Side-chain replacements in a nanobody directed at a YokE-like PH domain-containing protein

The target was a YokE-like PH domain-containing protein from Enterococcus, possibly a single domain of it.

Target sequence: MGFILQHEELKNYLKERNLLFGSDKIVYAQLPAENYAWLSITTKSIVILQVDMFGRLVKEGELVLNAEQTAFRFMENTFASYNFIAKENEKNEEFFIFKISKRILGNKQHKRDLEDLKQLYIKK

Starting nanobody (VHH), numbered sequentially along the chain rather than by an antibody scheme: QVQLVETGGGLVQPGGSLRLSCTASGFIFVLSSMTWYRQAPGKQRELVAVIRSYTESTNYTDSVRGRFTISRDNTKNMVYLQMNSLKPEDTAVYYCNVPRNNSWGQGTQVTVSS

Modelled complex:
């Protein structure tokens, strides 16, 4: 495992890919089979940026979900983590569970963005 | 870039079995539903089987249900199609596909002939 990416680096990549929208909240998540990713969440999209074993972004392999066609919620998993659940419309019947720790050592912005995301969903 | 490589095709007698494999790269495999399609000579490509990402639930076209089994290995980024009780009607080029990306491999030939 390499070093933890910082939000500025993630935003630069998103901008380079035309996937940065200015309101992006960026959190680190665990995927199945010991895969990891950064999630960039806006009202328009959910962008999933996989990392390799050294913590580097897997270039041009991002998955983009349309937020307007996706239902999602946070559910507390443990004292230290949430499950972020995303379900695409019923025709896909596909859903994802992202495990998100409440804090990430070496990246304080993760916790701030996670709290902002929780408030966004509560106010809706 | 998405890459899908199918292997395991061949010539087999009616009633025989084959196992197809698909090696996948260039996308987030563990979050992607995967499918097998086939195309017989002079026919349109048809869906054979699908396996979902998280739930790994499966579905099959009627003509193969009970004879074919789709499966996946999320640690190896591989999808499999176990084909049992093969019939001449199963003769086709079989393709692995990522529906979300509409990406295809080059296919592997399966020939069922006496």
């Amino acid at each position: 495992m390499g070093f933890i990416l910082q939000h500025e680096e993630l935003k630069n990549y998103l901008k380079e890919r035309n996937l940065l929208f200015g309101s992006d909240k960026i959190v680190y998540a665990q995927l199945p089979a010991e895969n990891y990713a950064w999630l960039s969440i806006t009202t328009k999209s959910i962008v999933i940026l996989q990392v390799d074993m050294f913590g580097r972004l897997v270039k041009e392999g991002e998955l983009v979900l349309n937020a307007e066609q996706t239902a999602f919620r946070f559910m507390e998993n443990t004292f230290a983590s949430y499950n972020f659940i995303a379900k695409e419309n019923e025709k896909n019947e596909e859903f994802f569970i992202f495990k998100i720790s409440k804090r990430i050592l070496g990246n304080k912005q993760h916790k701030r963005d996670l709290e902002d995301l929780k408030q966004l969903y509560i106010k809706k | 870039q998405v890459q899908l490589v199918e292997t395991g095709g061949g010539l087999v007698q009616p009633g025989g079995s084959l196992r197809l494999s698909c090696t996948a790269s260039g996308f987030i495999f563990v979050l992607s539903s995967m499918t097998w399609y086939r195309q017989a000579p002079g026919k349109q490509r048809e869906l054979v089987a699908v396996i979902r990402s998280y739930t790994e639930s499966t579905n099959y076209t009627d003509s193969v249900r009970g004879r074919f089994t789709i499966s996946r290995d999320n640690t190896k980024n591989m999808v499999y199609l176990q084909m049992n009780s093969l019939k001449p009607e199963d003769t086709a080029v079989y393709y692995c596909n990522v529906p979300r990306n509409n990406s295809w491999g080059q296919g592997t030939q399966v020939t069922v002939s006496s």

All structures, and every verdict on whether a replacement strengthened, weakened or maintained binding, came from computation rather than measurement.

Candidate 1. Serine in place of Phe27, in the binder's CDR1, was predicted to destabilize the complex. The phenylalanine had only grazed target Gln50 and Gly61, and the serine did the same, so the contacts did not account for the loss. The ring may have helped to shape CDR1 itself. The starting design remained the current lead.

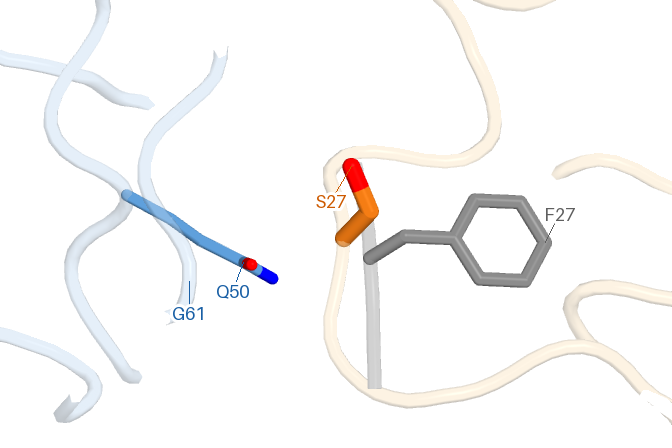
Serine in place of binder Phe27 near target Gln50 and Gly61, with the old side chain gray, the new one orange and target residues blue. Throughout, dashed lines are the polar contacts of just the one model drawn; the text follows the consensus of the predictions, so the two can differ.

Candidate 2. Isoleucine in place of Ser32, also in CDR1, gave a large predicted loss. The serine had made only glancing contact with target Glu94. The isoleucine packed against target Leu63, but binder Val30 lost its contact with target Leu31. The branched side chain may have reached its hydrophobic partner at the cost of displacing the neighboring part of the loop. Ser32 was kept.

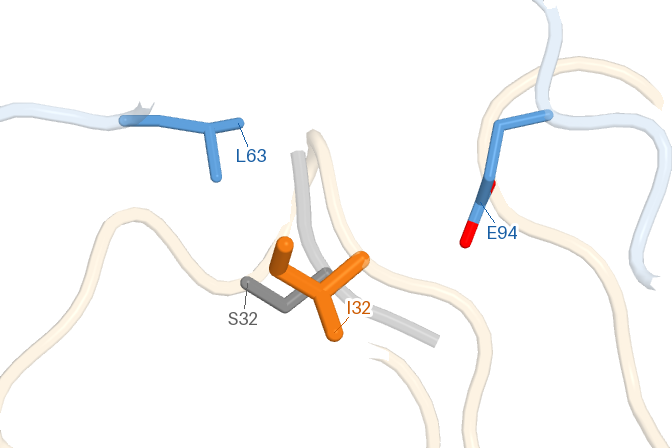
Isoleucine in place of binder Ser32, with target Leu63 and Glu94.

Candidate 3. With asparagine in place of Ile28 in CDR1, the design ranked far lower than the current lead. The isoleucine had rested against Ile48 and Gln50, both in a target strand, whereas the variant could not be placed reliably on the target. Asparagine is similar in size, but its amide needs hydrogen-bond partners and was probably a poor substitute for hydrocarbon beside target Ile48. The replacement was dropped.

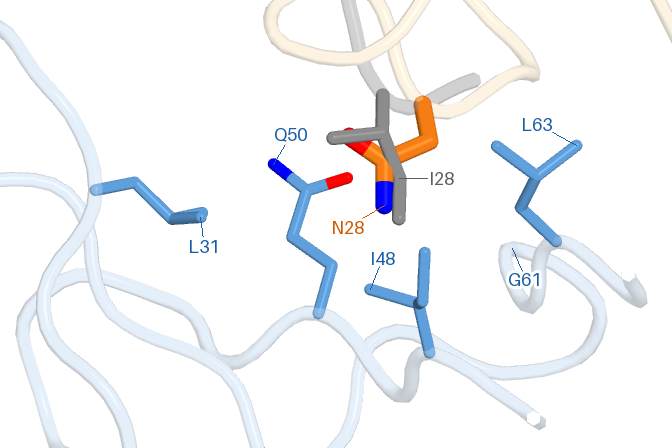
Asparagine in place of binder Ile28, with target Leu31, Ile48, Gln50, Gly61 and Leu63.

Candidate 4. Tyrosine in place of Gly26 in CDR1 was expected to reduce affinity. Both residues merely skimmed target Gly61, so the added ring found no new packing, and the contacts offered no explanation for the decline. Glycine permits backbone angles that are costly for other residues, and the start of the loop may have relied on that freedom. The current lead was unchanged.

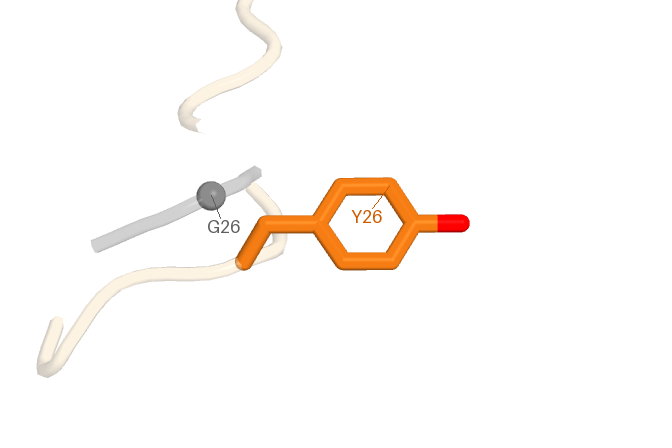
Tyrosine in place of binder Gly26, with no target residue near enough to be drawn.

Candidate 5. Aspartate in place of Tyr54, in CDR2, left predicted affinity about the same. The tyrosine had packed against target Phe95 and Ile97. The aspartate gave up Ile97, lay against target Glu94 and Phe95, and formed a hydrogen bond to the Phe95 backbone. Elsewhere, binder Ile28 gained contact with target Gly61 and Glu62, binder Arg52 hydrogen-bonded to the backbone of target Glu93, and binder Leu31 lost contact with target Ile48. These gains and losses appeared to cancel, suggesting that position 54 did not require an aromatic ring. The replacement was not adopted.

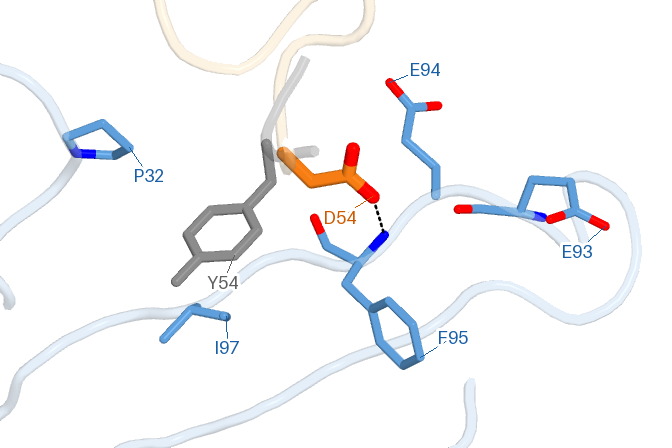
Aspartate in place of binder Tyr54, with target Pro32, Glu93, Glu94, Phe95 and Ile97.

Candidate 6. For glutamine in place of Ile28, the predicted effect was strongly negative. No dependable binding arrangement emerged, so nothing could be said about what succeeded the isoleucine's packing on target Ile48 and Gln50. Glutamine is longer and more flexible than asparagine, yet it fared badly too. Together the two amides suggested that this position needed the nonpolar character or branched shape of isoleucine, which was retained.

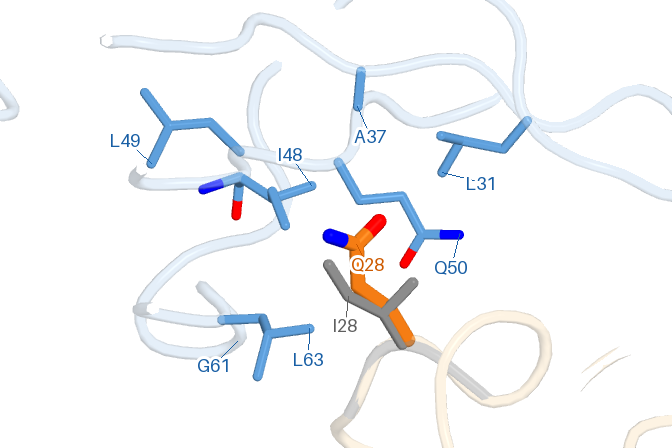
Glutamine in place of binder Ile28, overlaid on the earlier design's pose, with target residues including Leu31, Ile48, Gln50 and Leu63.

Candidate 7. Tyrosine in place of Arg100, in CDR3, was predicted to destabilize the complex severely. The arginine had served two purposes, packing against target Leu63 and forming a salt bridge with target Glu88. With tyrosine, the nanobody's position on the target became uncertain. An aromatic ring can pack against leucine but has no positive charge to offer a glutamate, so the missing salt bridge was a plausible cause. Arg100 stayed.

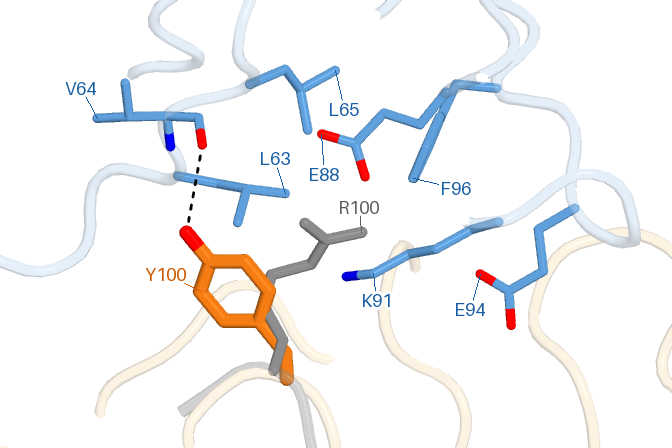
Tyrosine in place of binder Arg100, with target residues including Leu63, Leu65, Glu88 and Phe96.

Candidate 8. A large predicted loss followed from tyrosine in place of Val30 in CDR1. The valine had nestled against target Leu31, Pro32 and Asn35, and the variant yielded no trustworthy model of the complex. A site suited to a compact, branched side chain probably lacked room for a long, rigid ring, although no clash could be established from so uncertain a structure. The starting design was still the current lead.

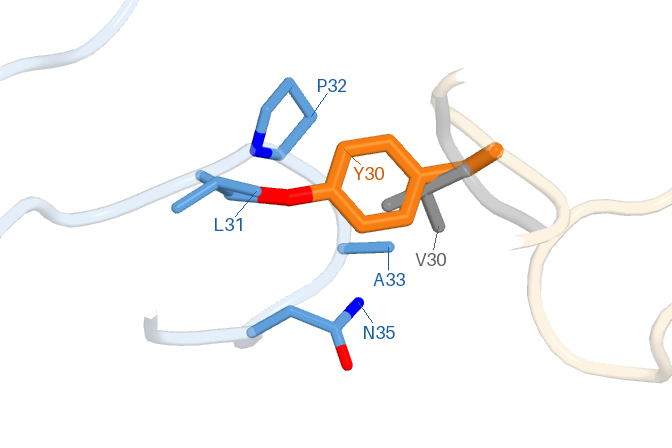
Tyrosine in place of binder Val30, with target Leu31, Pro32, Ala33 and Asn35.

Candidate 9. Phenylalanine in place of the binder's Leu31, in CDR1, ranked far lower. The leucine had occupied a hydrophobic patch formed by target Leu31, Ile48, Leu63, Phe96 and Phe98. The phenylalanine kept all of these partners and added target Pro32, while binder Arg100 gained a salt bridge with target Glu94. However, binder Val30 lost contact with target Asn35, and binder Ser53 lost its hydrogen bond to Glu94. The larger ring may have fitted only by shifting the surrounding interface, so that touching more of the target did not mean fitting it better. Leucine was kept.

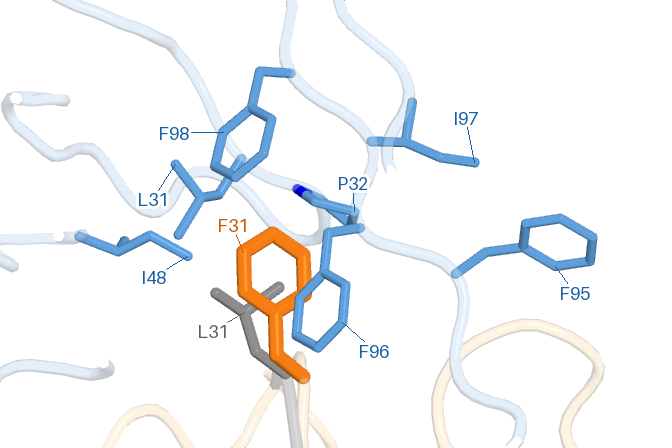
Phenylalanine in place of binder Leu31, with target residues including Leu31, Pro32, Ile48, Phe96 and Phe98.

Candidate 10. Isoleucine in place of the binder's Leu31 was predicted to be roughly neutral. Of the leucine's partners it kept target Leu31 and Phe96 and gave up Ile48, Leu63 and Phe98, while binder Arg100 picked up packing on Phe96. Set beside the phenylalanine result, this suggested that the patch tolerated a change of shape at the same volume more readily than extra bulk. With no clear advantage, the replacement was not carried forward.

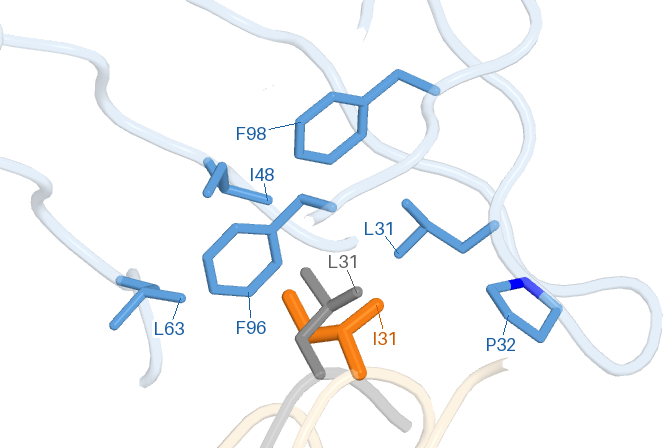
Isoleucine in place of binder Leu31, with target Leu31, Pro32, Ile48, Leu63, Phe96 and Phe98.

Candidate 11. Arginine in place of Tyr54 was expected to enhance affinity. It preserved the tyrosine's packing on target Phe95 and Ile97, added packing on target Glu94, and hydrogen-bonded to the Phe95 backbone. The binder's main chain at both Arg54 and Ser53 also formed hydrogen bonds to Glu94, although binder Leu31 lost contact with target Ile48. Aspartate had made a bond to the Phe95 backbone too, but without reaching Ile97. Arginine's advantage may have lain in doing both, with a long stem for packing and a polar tip for bonding. This candidate became the current lead.

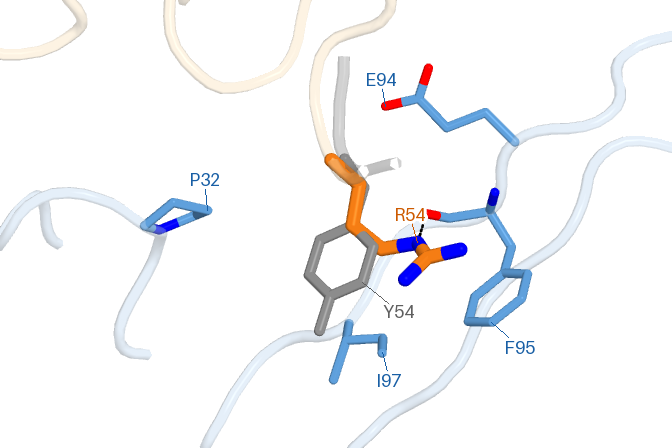
Arginine in place of binder Tyr54, with target Pro32, Glu94, Phe95 and Ile97.

Candidate 12. Asparagine in place of Arg100 was expected to reduce affinity sharply. The arginine's packing on target Leu63 and salt bridge with target Glu88 gave way to a complex that could not be modelled with confidence. Asparagine is polar, but short and uncharged. Since neither it nor tyrosine could stand in, the position probably depended on a positive charge held at the end of a long side chain. The current lead kept Arg100.

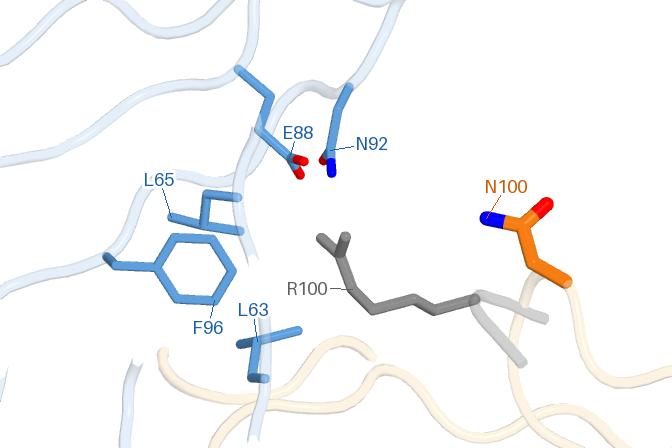
Asparagine in place of binder Arg100, overlaid on the earlier design's pose, with target Leu63, Leu65, Glu88, Asn92 and Phe96.

Candidate 13. Phenylalanine in place of Ser53, in CDR2, was predicted to stabilize the complex. The serine had hydrogen-bonded to target Glu94 through both its hydroxyl and its backbone. The phenylalanine kept the backbone bond and exchanged the hydroxyl bond for packing against Glu94 and target Phe96. Covering nonpolar surface was apparently worth more here than a side-chain hydrogen bond for which water could compete. The design carrying both Phe53 and Arg54 became the current lead.

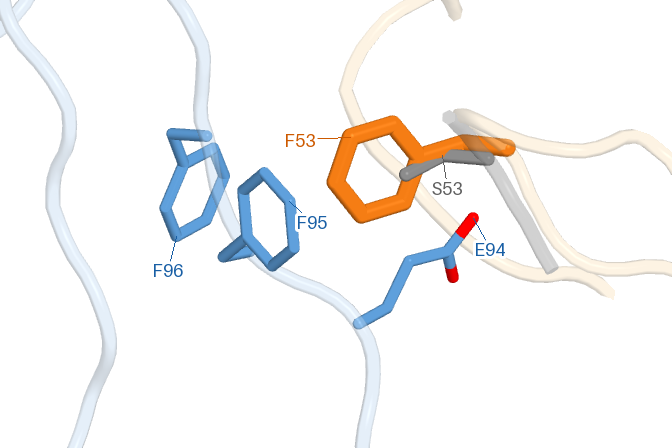
Phenylalanine in place of binder Ser53, with target Glu94, Phe95 and Phe96.

Candidate 14. Glutamine in place of Phe27 produced a large predicted loss. The phenylalanine's light touch on target Gln50 and Gly61 disappeared, the glutamine found no consistent partner, and the nanobody sat differently on the target. Such faint contacts were unlikely to explain so large an effect. As with serine, removing the ring may have unsettled CDR1, which carried the packing residues Ile28, Val30 and Leu31. Phe27 was retained.

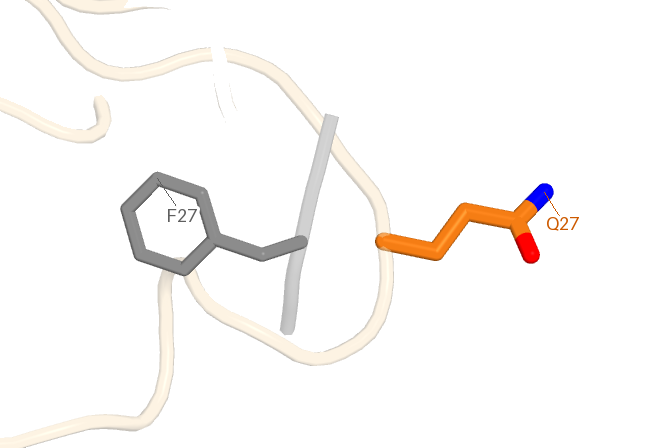
Glutamine in place of binder Phe27, with the old binder overlaid on the new pose and no target residue near enough to be drawn.

Candidate 15. With tryptophan in place of Phe53, the predicted effect was negative. The tryptophan still packed against target Phe96 and reached target Pro32 and Phe95, but the backbone hydrogen bond and packing with target Glu94 were gone. Binder Arg54 also lost contact with target Ile97. The double ring seemed to push CDR2 out of its favorable position, implying a limit to the benefit of size at this site. The current lead stood.

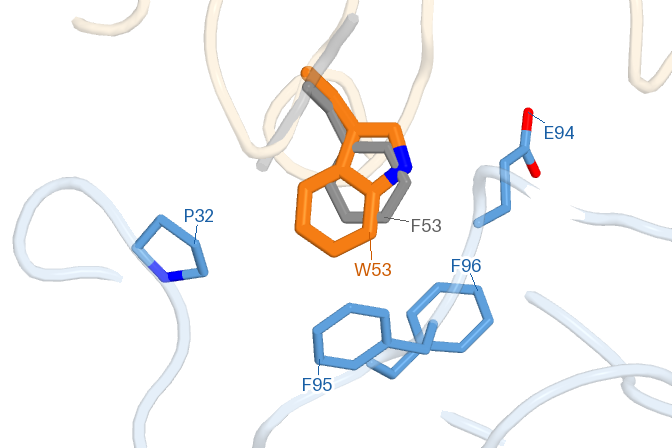
Tryptophan in place of binder Phe53, with target Pro32, Glu94, Phe95 and Phe96.

Candidate 16. Alanine in place of Arg54 ranked lower than the current lead. The arginine had packed along target Glu94, Phe95 and Ile97 and hydrogen-bonded to Glu94 and the Phe95 backbone, whereas the alanine scarcely reached Phe95. The neighboring binder Thr55 also lost its backbone hydrogen bond to Glu94. Because main-chain bonds vanished along with the side chain, the arginine probably helped to hold this stretch of CDR2 against the target. It was kept.

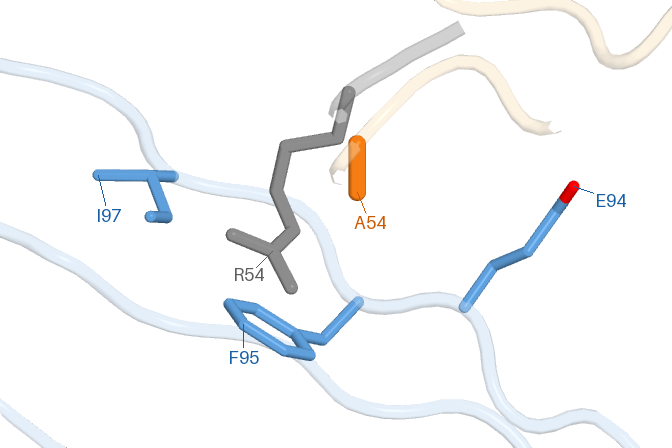
Alanine in place of binder Arg54, with target Glu94, Phe95 and Ile97.

Candidate 17. Valine in place of Thr55, in CDR2, made no appreciable difference to predicted affinity. Both residues hydrogen-bonded to target Glu94 through their backbone. Valine has nearly the shape of threonine, with a methyl group instead of the hydroxyl, so the hydroxyl appeared to contribute little. The replacement was not adopted.

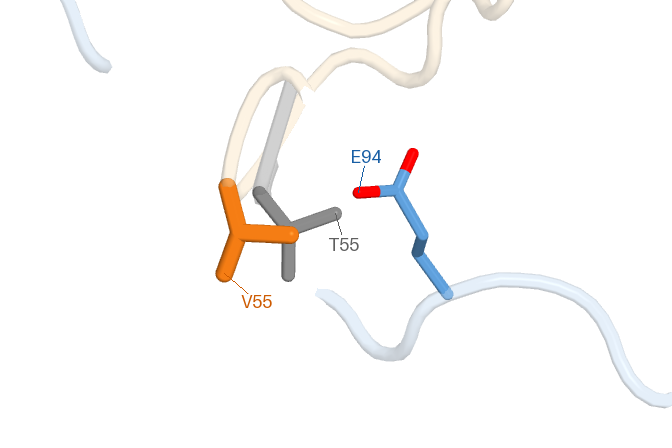
Valine in place of binder Thr55, with target Glu94.

The best design overall was candidate 13, which carried phenylalanine in place of Ser53 and arginine in place of Tyr54. It ranked far higher than the starting nanobody, and its interface was predicted with confidence.

Final sequence: QVQLVETGGGLVQPGGSLRLSCTASGFIFVLSSMTWYRQAPGKQRELVAVIRFRTESTNYTDSVRGRFTISRDNTKNMVYLQMNSLKPEDTAVYYCNVPRNNSWGQGTQVTVSS

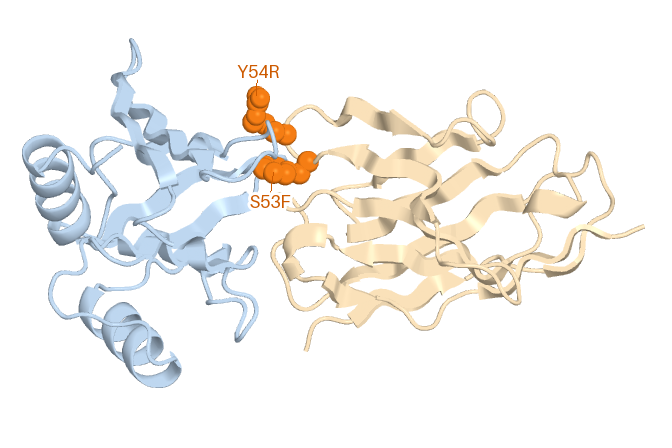
The whole final complex, with the target pale blue, the binder pale orange and the side chains that differ from the start shown as orange spheres.

The predictions favored modestly sized aliphatic side chains in CDR1, facing the target's strands. Binder Ile28 packed on target Ile48 and Gln50, binder Val30 on target Leu31 and Asn35, and binder Leu31 on target Leu31, Pro32, Leu63, Phe96 and Phe98, with isoleucine an acceptable alternative at position 31. In CDR3 they favored arginine at position 100, lying against target Leu63 and pairing with Glu88.

In CDR2, where both predicted gains arose, they favored backbone hydrogen bonds from positions 53 to 55 to target Glu94, which binder Arg52 also packed against. Position 53 did best with a single aromatic ring against target Phe96, and position 54 with a long arginine that spanned target Glu94, Phe95 and Ile97 and bonded to the Phe95 backbone. Threonine and valine served about equally at position 55.

The predictions disfavored amides at binder position 28, aromatic bulk at 30 or 31, isoleucine at 32, tryptophan at 53, alanine at 54 and uncharged replacements at 100. They also favored leaving Gly26 and Phe27 intact, even though these residues hardly contacted the target.